# Side-chain substitutions in a minibinder against ApaG

The surface covered by the binder is a largely hydrophobic patch on the helices of ApaG from Sediminitomix flava, together with the edge of the neighbouring strands. The binder is a helical miniprotein of 63 residues. All structures and effects described here are computational predictions, and none has been measured.

Target sequence: MYSSLCYQYYISTYTILANISEKNKNHQIENTISIKYSVETILTKLCNMVSAITNGVKVSVRAEYQPSYSDDKNQHHVFTYHIFIENNSEYTVQLLKRKWDISDSNGFQKVVAGEGVVGQQPTIEPGEGYQYVSGCNLRTNMGQMKGFYVMERMLDGHQFEVEIPAFNLIAPFKFN

Starting binder: QNDDDNPFVSRRMLEDLLRKMIKAGLSKKEMKAILNVILKMAEQKSPRVAQLVRDILERVEAM

A model of the two together, with the target as the first chain:
Amino acid sequence: MYSSLCYQYYISTYTILANISEKNKNHQIENTISIKYSVETILTKLCNMVSAITNGVKVSVRAEYQPSYSDDKNQHHVFTYHIFIENNSEYTVQLLKRKWDISDSNGFQKVVAGEGVVGQQPTIEPGEGYQYVSGCNLRTNMGQMKGFYVMERMLDGHQFEVEIPAFNLIAPFKFN
Amino acid sequence: QNDDDNPFVSRRMLEDLLRKMIKAGLSKKEMKAILNVILKMAEQKSPRVAQLVRDILERVEAM
Repeated sequence: MYSSLCYQYYISTYTILANISEKNKNHQIENTISIKYSVETILTKLCNMVSAITNGVKVSVRAEYQPSYSDDKNQHHVFTYHIFIENNSEYTVQLLKRKWDISDSNGFQKVVAGEGVVGQQPTIEPGEGYQYVSGCNLRTNMGQMKGFYVMERMLDGHQFEVEIPAFNLIAPFKFN
Repeated sequence: QNDDDNPFVSRRMLEDLLRKMIKAGLSKKEMKAILNVILKMAEQKSPRVAQLVRDILERVEAM
């Protein structure tokens, strides 16, 4: 059920909480469930994150499978990816373009390129960040995305590419 | 400089977890056990989050 990347830490958490519930059975069950979900959220966000830094601009990505929008019978697997961009440089930068290289485990590949992200070309000041969520479909239960942004330093108009680190798209319920 | 090397885990999330554990009546030892699970993963994944968890552990120690 859980990703193999997070499995051991989830088990450790469940063991601790199960022991607590047995010792305090009469009034802590709902609170223990709330703690469990909080820890699972934190562990999942830690486990499924990749990042890269280019010229002081850090791109962090977390992908998540969306079973409610997916239909395995029709080879339609939906993923969302959450992106956080941190400008740790001395310059104000503007995100102008993105390019994605998308690979499906069946060998299909495509490129998605265009202006901005989610309809915006954000300007990010030194020390600030910008985040957005978008989606990708695969025919199989496994694939990969990678790419780059084209950004511009606002002071002098210098353009540069910012790496988007490669990340895997894996549906967590597949066992065969 | 505090680089935010994993922005998807925030101080607020960790503080919310601490509040939930206190409300549930967990002992200091029990709270530390849970926080140490998170710390072990964070040490491998995110130095910033690891430091945030250590800050929370110090608050638990002071309780």

At the outset, the binder's first two helices lie against target Tyr9, Ile16, Ile35, Val39, Ile42 and Leu46, while its N-terminal loop reaches the strands. Each mutant is compared with the parent, meaning the best design so far. Substitutions always refer to the binder.

## 1. Phe8Glu, Gly25Asn and Ala42Gly

With these substitutions, computed binding is essentially unchanged, and the parent stays. Phe8, in the N-terminal loop, lies against target Met49, Arg62, His82 and Phe84, whereas Glu8 only grazes target Lys45. Asn25 and Gly42 make marginal contact. The aromatic ring appears dispensable in this pose, despite its extensive packing.

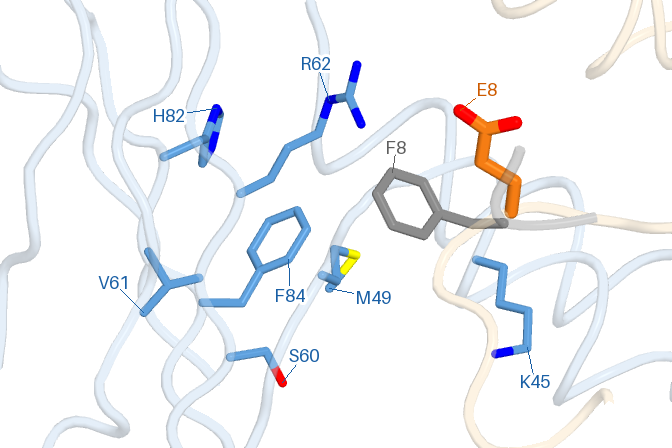
Phe8Glu near target Met49, Arg62, His82 and Phe84, with the old side chain gray, the new one orange and target residues blue. In every panel, a dashed line is a polar contact in that particular model; a bond that most other predictions lack is treated as absent in the text.

## 2. Val37Ile, Met41Ala and Arg48Lys

This mutant is predicted to bind about as well as the parent and is not retained. In helix 2, Ala41 keeps target Tyr9 but gives up methionine's contacts with Cys6, Leu43, Leu46 and Cys47. The larger Ile37 extends to target Thr13, Ile16 and Leu43, possibly compensating. Neither residue at binder position 48 steadily touches the target.

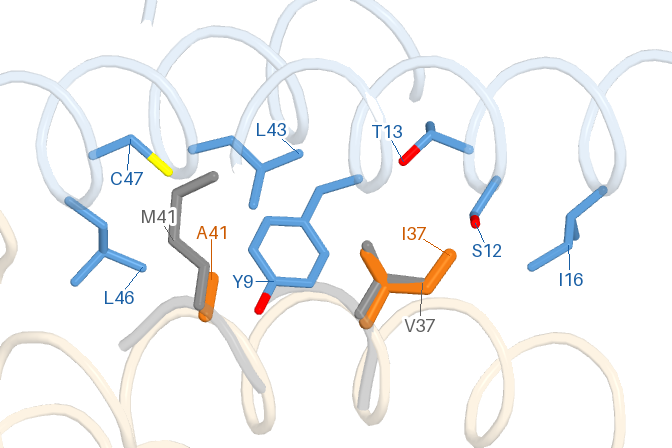
Val37Ile and Met41Ala with target Tyr9, Thr13, Ile16, Leu43 and Leu46.

## 3. Ala24Gln, Ser46Leu and Pro47Asp

Computed binding goes up sharply, and this mutant becomes the parent. The pose shifts. In the loop after helix 2, Leu46 packs against target Met49, Phe84 and Glu86, which serine does not reach. Asp47, at the start of helix 3, replaces a proline that makes no steady contact. It forms a salt bridge with target Lys58, a hydrogen bond with Asn88 and a backbone hydrogen bond with Glu86, despite the latter's like charge.

In helix 1, Gln24 hydrogen-bonds to target Asn31 and packs against Ile35. A firmer hold on the strands is a plausible explanation, although no substitution can be credited alone.

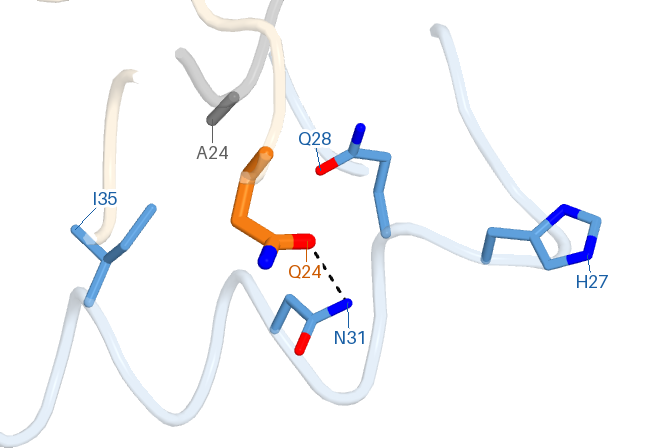
Ala24Gln beside target Gln28, Asn31 and Ile35.

## 4. Ala33Phe and Ile38Gly

This pair is predicted to bind far worse and is discarded. Phe33 adds contact with target Ser12, but Gly38 abandons isoleucine's packing on target Val39 and Ile42. Glycine probably leaves a gap in the hydrophobic interface and may also destabilize helix 2.

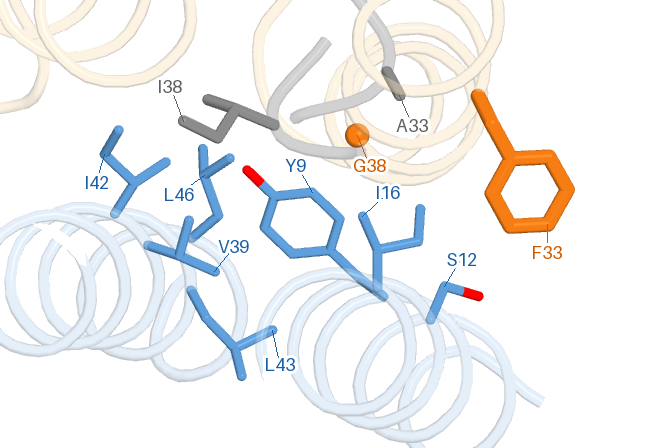
Ile38Gly and Ala33Phe with target Ser12, Ile16, Val39 and Ile42.

## 5. Ala42Val and Asp47Ser

Here computed binding goes down steeply, so the parent stands. No reliable pose emerges, leaving only the old contacts to interpret. Ala42 sits against target Leu46, where a branched valine may not fit, and serine lacks the charge that pairs Asp47 with target Lys58.

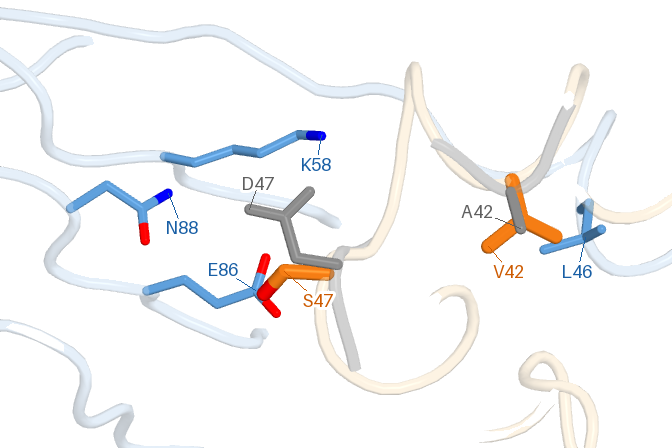
Asp47Ser and Ala42Val, overlaid on the parent's pose, near target Leu46, Lys58, Glu86 and Asn88.

## 6. Phe8His and Leu46Met

The mutant is predicted to bind worse and is set aside. His8 trades contacts with target Met49 and Arg62 for Phe84. Met46 leaves the patch formed by target Met49, Phe84 and Glu86, touching Ile53 and making a backbone hydrogen bond with Lys58 instead. Leucine's branched shape may suit that patch better than a flexible chain.

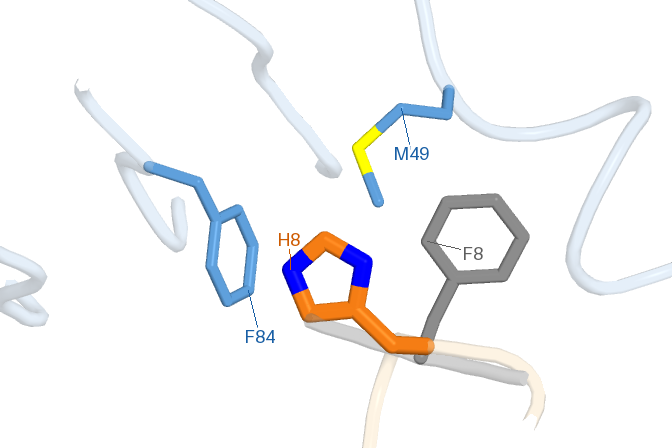
Phe8His near target Met49 and Phe84, with the parent overlaid on the mutant's pose.

## 7. Gln24Met and Asp47Gly

Computed binding goes down with this pair, which is not kept. Met24 packs more widely, reaching target Gln28 and Thr32, but loses the hydrogen bond to Asn31. Gly47 retains the backbone bond with target Glu86 while losing Lys58 and Asn88. The added packing seemingly cannot replace these polar interactions.

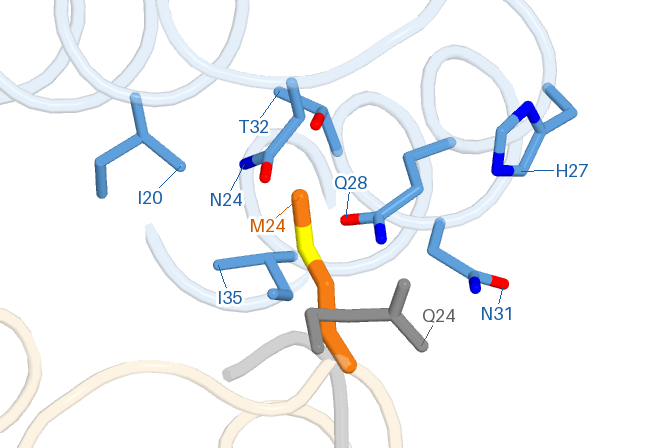
Gln24Met with target Gln28, Asn31, Thr32 and Ile35.

## 8. Ala42Gly and Arg48Met

Relative to the parent, this mutant is predicted to bind worse and is dropped. Gly42 has little hold on target Leu46. Met48 keeps arginine's contact with target Phe84 and backbone bond with Glu86, and also reaches Gly129. Nearby, binder Glu43 and Lys45 lose backbone bonds with target Lys58 and Ser60, respectively. Since Gly42 is tolerated in mutant 1, any cost it carries presumably depends on context.

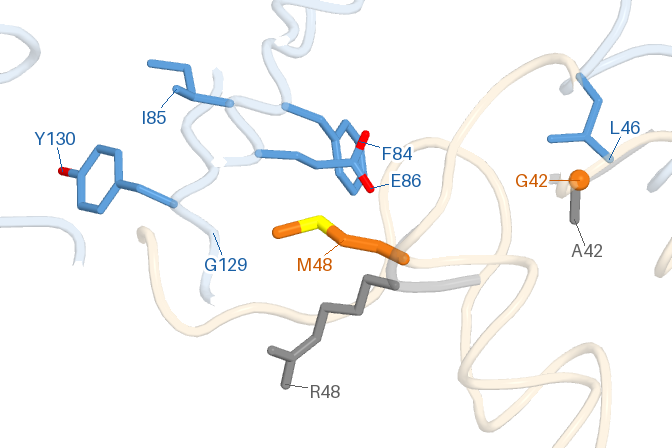
Arg48Met and Ala42Gly with target Leu46, Phe84, Glu86 and Gly129.

## 9. Asn6Asp and Pro7Ile

These substitutions are predicted to bind better, and both pass into the new parent. Like proline, Ile7 packs against target His82 and makes a backbone hydrogen bond with Arg62. Asp6 just brushes target Lys45, so a weak electrostatic attraction is conceivable, while binder Glu30 loses its salt bridge to target Lys23. The contacts do not clearly explain the gain.

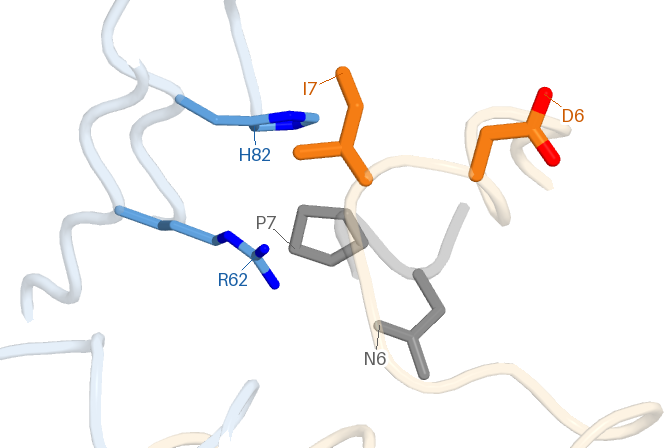
Pro7Ile and Asn6Asp near target Arg62 and His82, with the parent overlaid on the mutant's pose.

## 10. Leu17Phe, Lys20Gln and Met41Tyr

A large fall in computed binding rules this mutant out. Phe17 spreads from target Val39 onto Ile35, Ser38 and Ile42, and Gln20 preserves the hydrogen bond to target Ser38. However, Tyr41 loses target Leu43, and binder Ile38 and Ala42 lose target Val39 and Leu46, respectively. The rings may be wedging the helices apart.

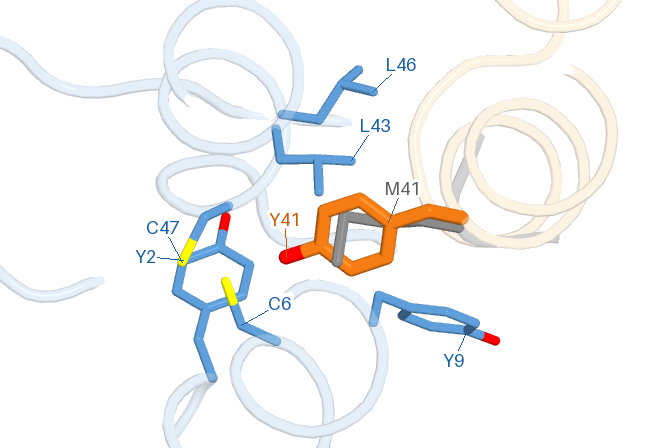
Met41Tyr with target Cys6, Tyr9, Leu43, Leu46 and Cys47.

## 11. Ala42Val and Lys45Arg

The combination is predicted to bind far worse, and the parent is retained. The binder cannot be placed with confidence. In the parent, Lys45 ends helix 2, packing on target Leu46 and Met49 and hydrogen-bonding to the latter's backbone. Arginine could disturb this fit, but the shared Val42 in mutant 5 points toward crowding at binder position 42.

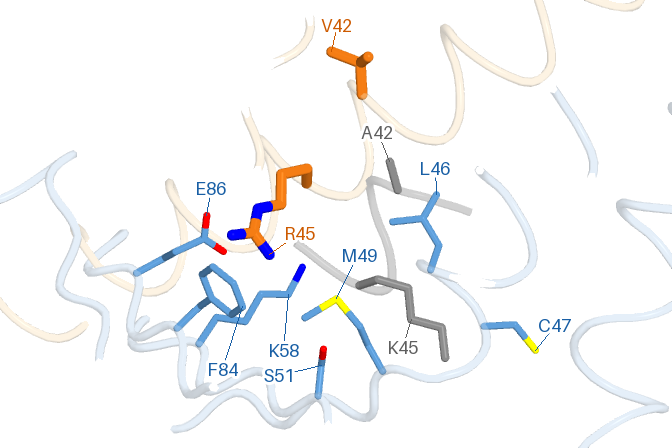
Lys45Arg and Ala42Val, overlaid on the parent's pose, near target Leu46, Met49 and Ser51.

## 12. Asp4Asn, Lys20Arg and Leu46Tyr

Computed binding again goes down markedly, and none of these is kept. Binder position 4 has no steady contact either way. Arg20 exchanges the hydrogen bond with target Ser38 for one with the Ser34 backbone. Tyr46 holds target Met49 but loses Phe84 and Glu86, suggesting that its ring fits the strand surface poorly.

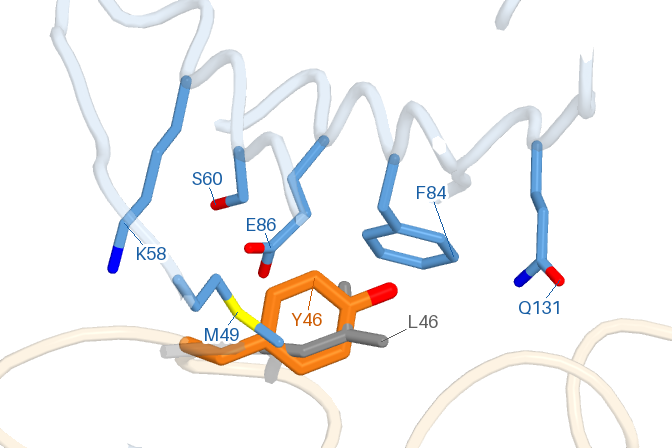
Leu46Tyr with target Met49, Phe84 and Glu86.

## 13. Ala33Glu and Val37Ile

Computed binding holds about level, leaving the parent in place. Glu33 largely withdraws from target Ile16, while Ile37 gains that contact and keeps Tyr9 and Ser12. As in mutant 2, Ile37 appears to be accommodated without a net benefit.

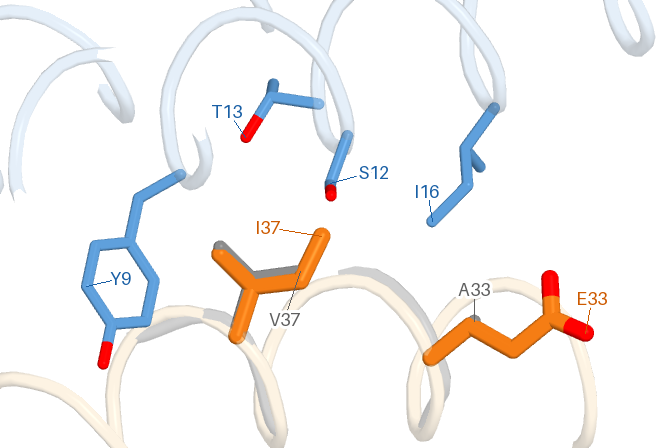
Val37Ile and Ala33Glu with target Tyr9, Ser12, Thr13 and Ile16.

## 14. Leu26Tyr and Ile34Tyr

With both tyrosines, the binder is predicted to bind much worse, so neither is adopted. Tyr26, in the loop after helix 1, keeps leucine's contacts with target Ile20 and Ile35. Tyr34 extends beyond target Ile16 to Thr13, Ile35 and Val39. Added contact does not account for the decline, although placing a bulky, polar-tipped ring among aliphatic residues may be costly.

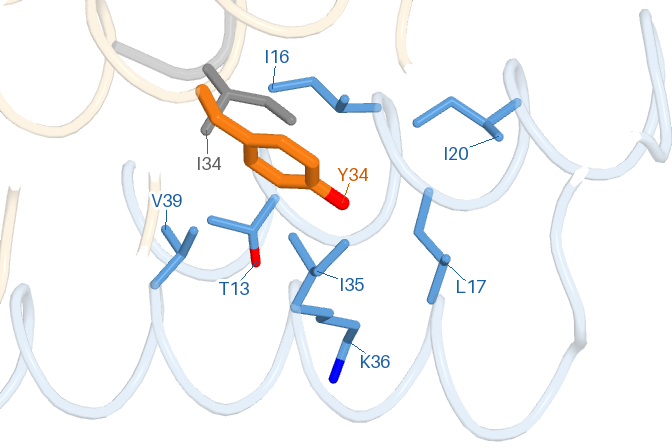
Ile34Tyr with target Thr13, Ile16, Ile35 and Val39.

## 15. Lys45Val and Asp47Trp

This mutant shows a large drop in computed binding and is discarded. Val45 preserves lysine's packing but loses its hydrogen bond to the backbone of target Met49. Trp47 keeps contact with target Glu86 but loses Lys58 and Asn88. Hydrophobic side chains seem poor replacements for these polar links.

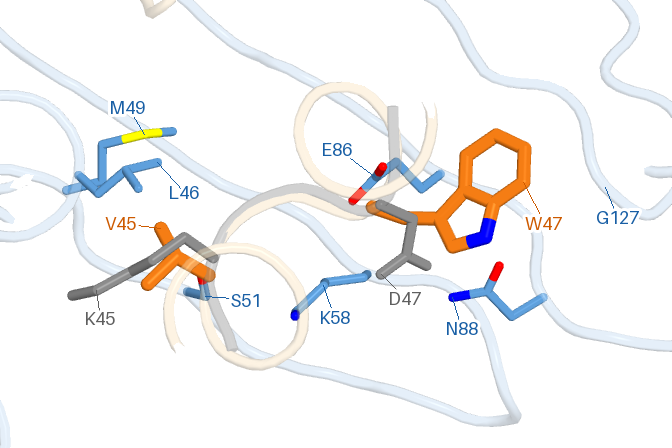
Lys45Val and Asp47Trp with target Met49, Lys58, Glu86 and Asn88.

## 16. Met21Lys and Ile34Lys

The double lysine mutant is predicted to bind far worse and is not carried forward. Its position on the target is uncertain. In the parent, Met21 and Ile34 cover target Ile35 and Ile16, respectively, so the substitutions probably force charge onto a nonpolar surface.

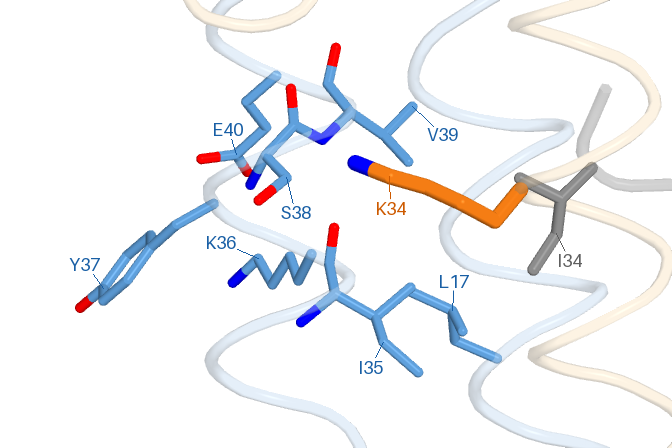
Ile34Lys, overlaid on the parent's pose, near target Leu17, Ile35 and Val39.

## 17. Asp6Arg, Leu46Ser and Arg59Lys

Computed binding goes down substantially, and the parent stays. The pose shifts, with Arg6 lying across target Met49, Ser60 and Phe84 and forming a salt bridge with Glu86. Ser46 has no steady contact, and binder Ile7 leaves target Arg62 and His82. Binder position 59 remains off the interface. Arg6 apparently occupies part of leucine's former site without replacing its contribution.

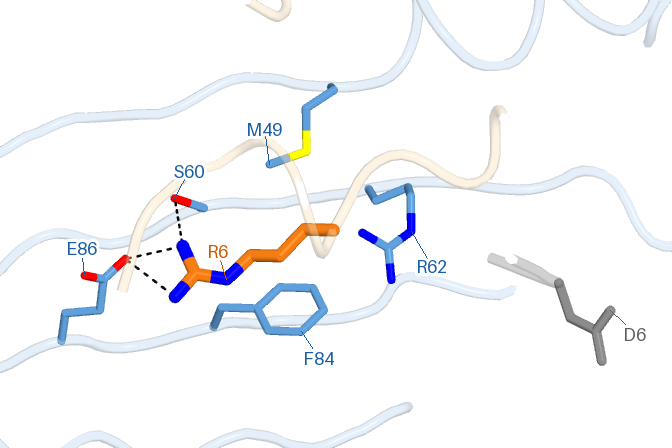
Asp6Arg near target Met49, Ser60, Arg62, Phe84 and Glu86, with the parent overlaid on the mutant's pose.

## What the predictions favor

The best design is mutant 9, carrying Asn6Asp, Pro7Ile, Ala24Gln, Ser46Leu and Pro47Asp. It is predicted to bind far better than the starting binder, with a confidently modelled interface.

Final binder: QNDDDDIFVSRRMLEDLLRKMIKQGLSKKEMKAILNVILKMAEQKLDRVAQLVRDILERVEAM

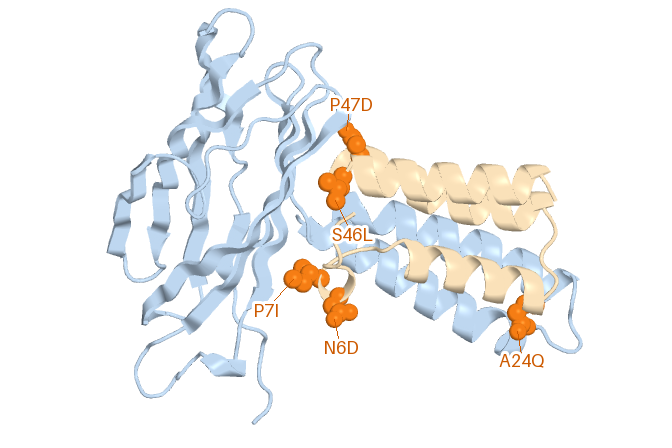
The final complex, with the target pale blue, the binder pale orange and side chains that differ from the start as orange spheres.

Because substitutions occur in groups, preferences at individual positions remain inferences. On the target's helices, the predictions favor aliphatic binder residues: Leu17 and Ile38 against target Val39, Met21 and Leu26 against target Ile35, Ile34 against target Ile16, and a small Ala42 against target Leu46. At the rim, they favor keeping binder Lys20 by target Ser38 and Gln24 by target Asn31.

Toward the strands, they favor binder Leu46 on target Met49 and Phe84, flanked by Lys45, which bonds to the target Met49 backbone, and Asp47, which pairs with target Lys58 and Asn88. Binder Asp6 and Ile7 are favored together, while positions 33 and 37 appear more permissive. The changes to avoid are aromatic rings or charges in the aliphatic center, glycine at binder position 38, valine at 42, and replacement of Leu46 or Asp47.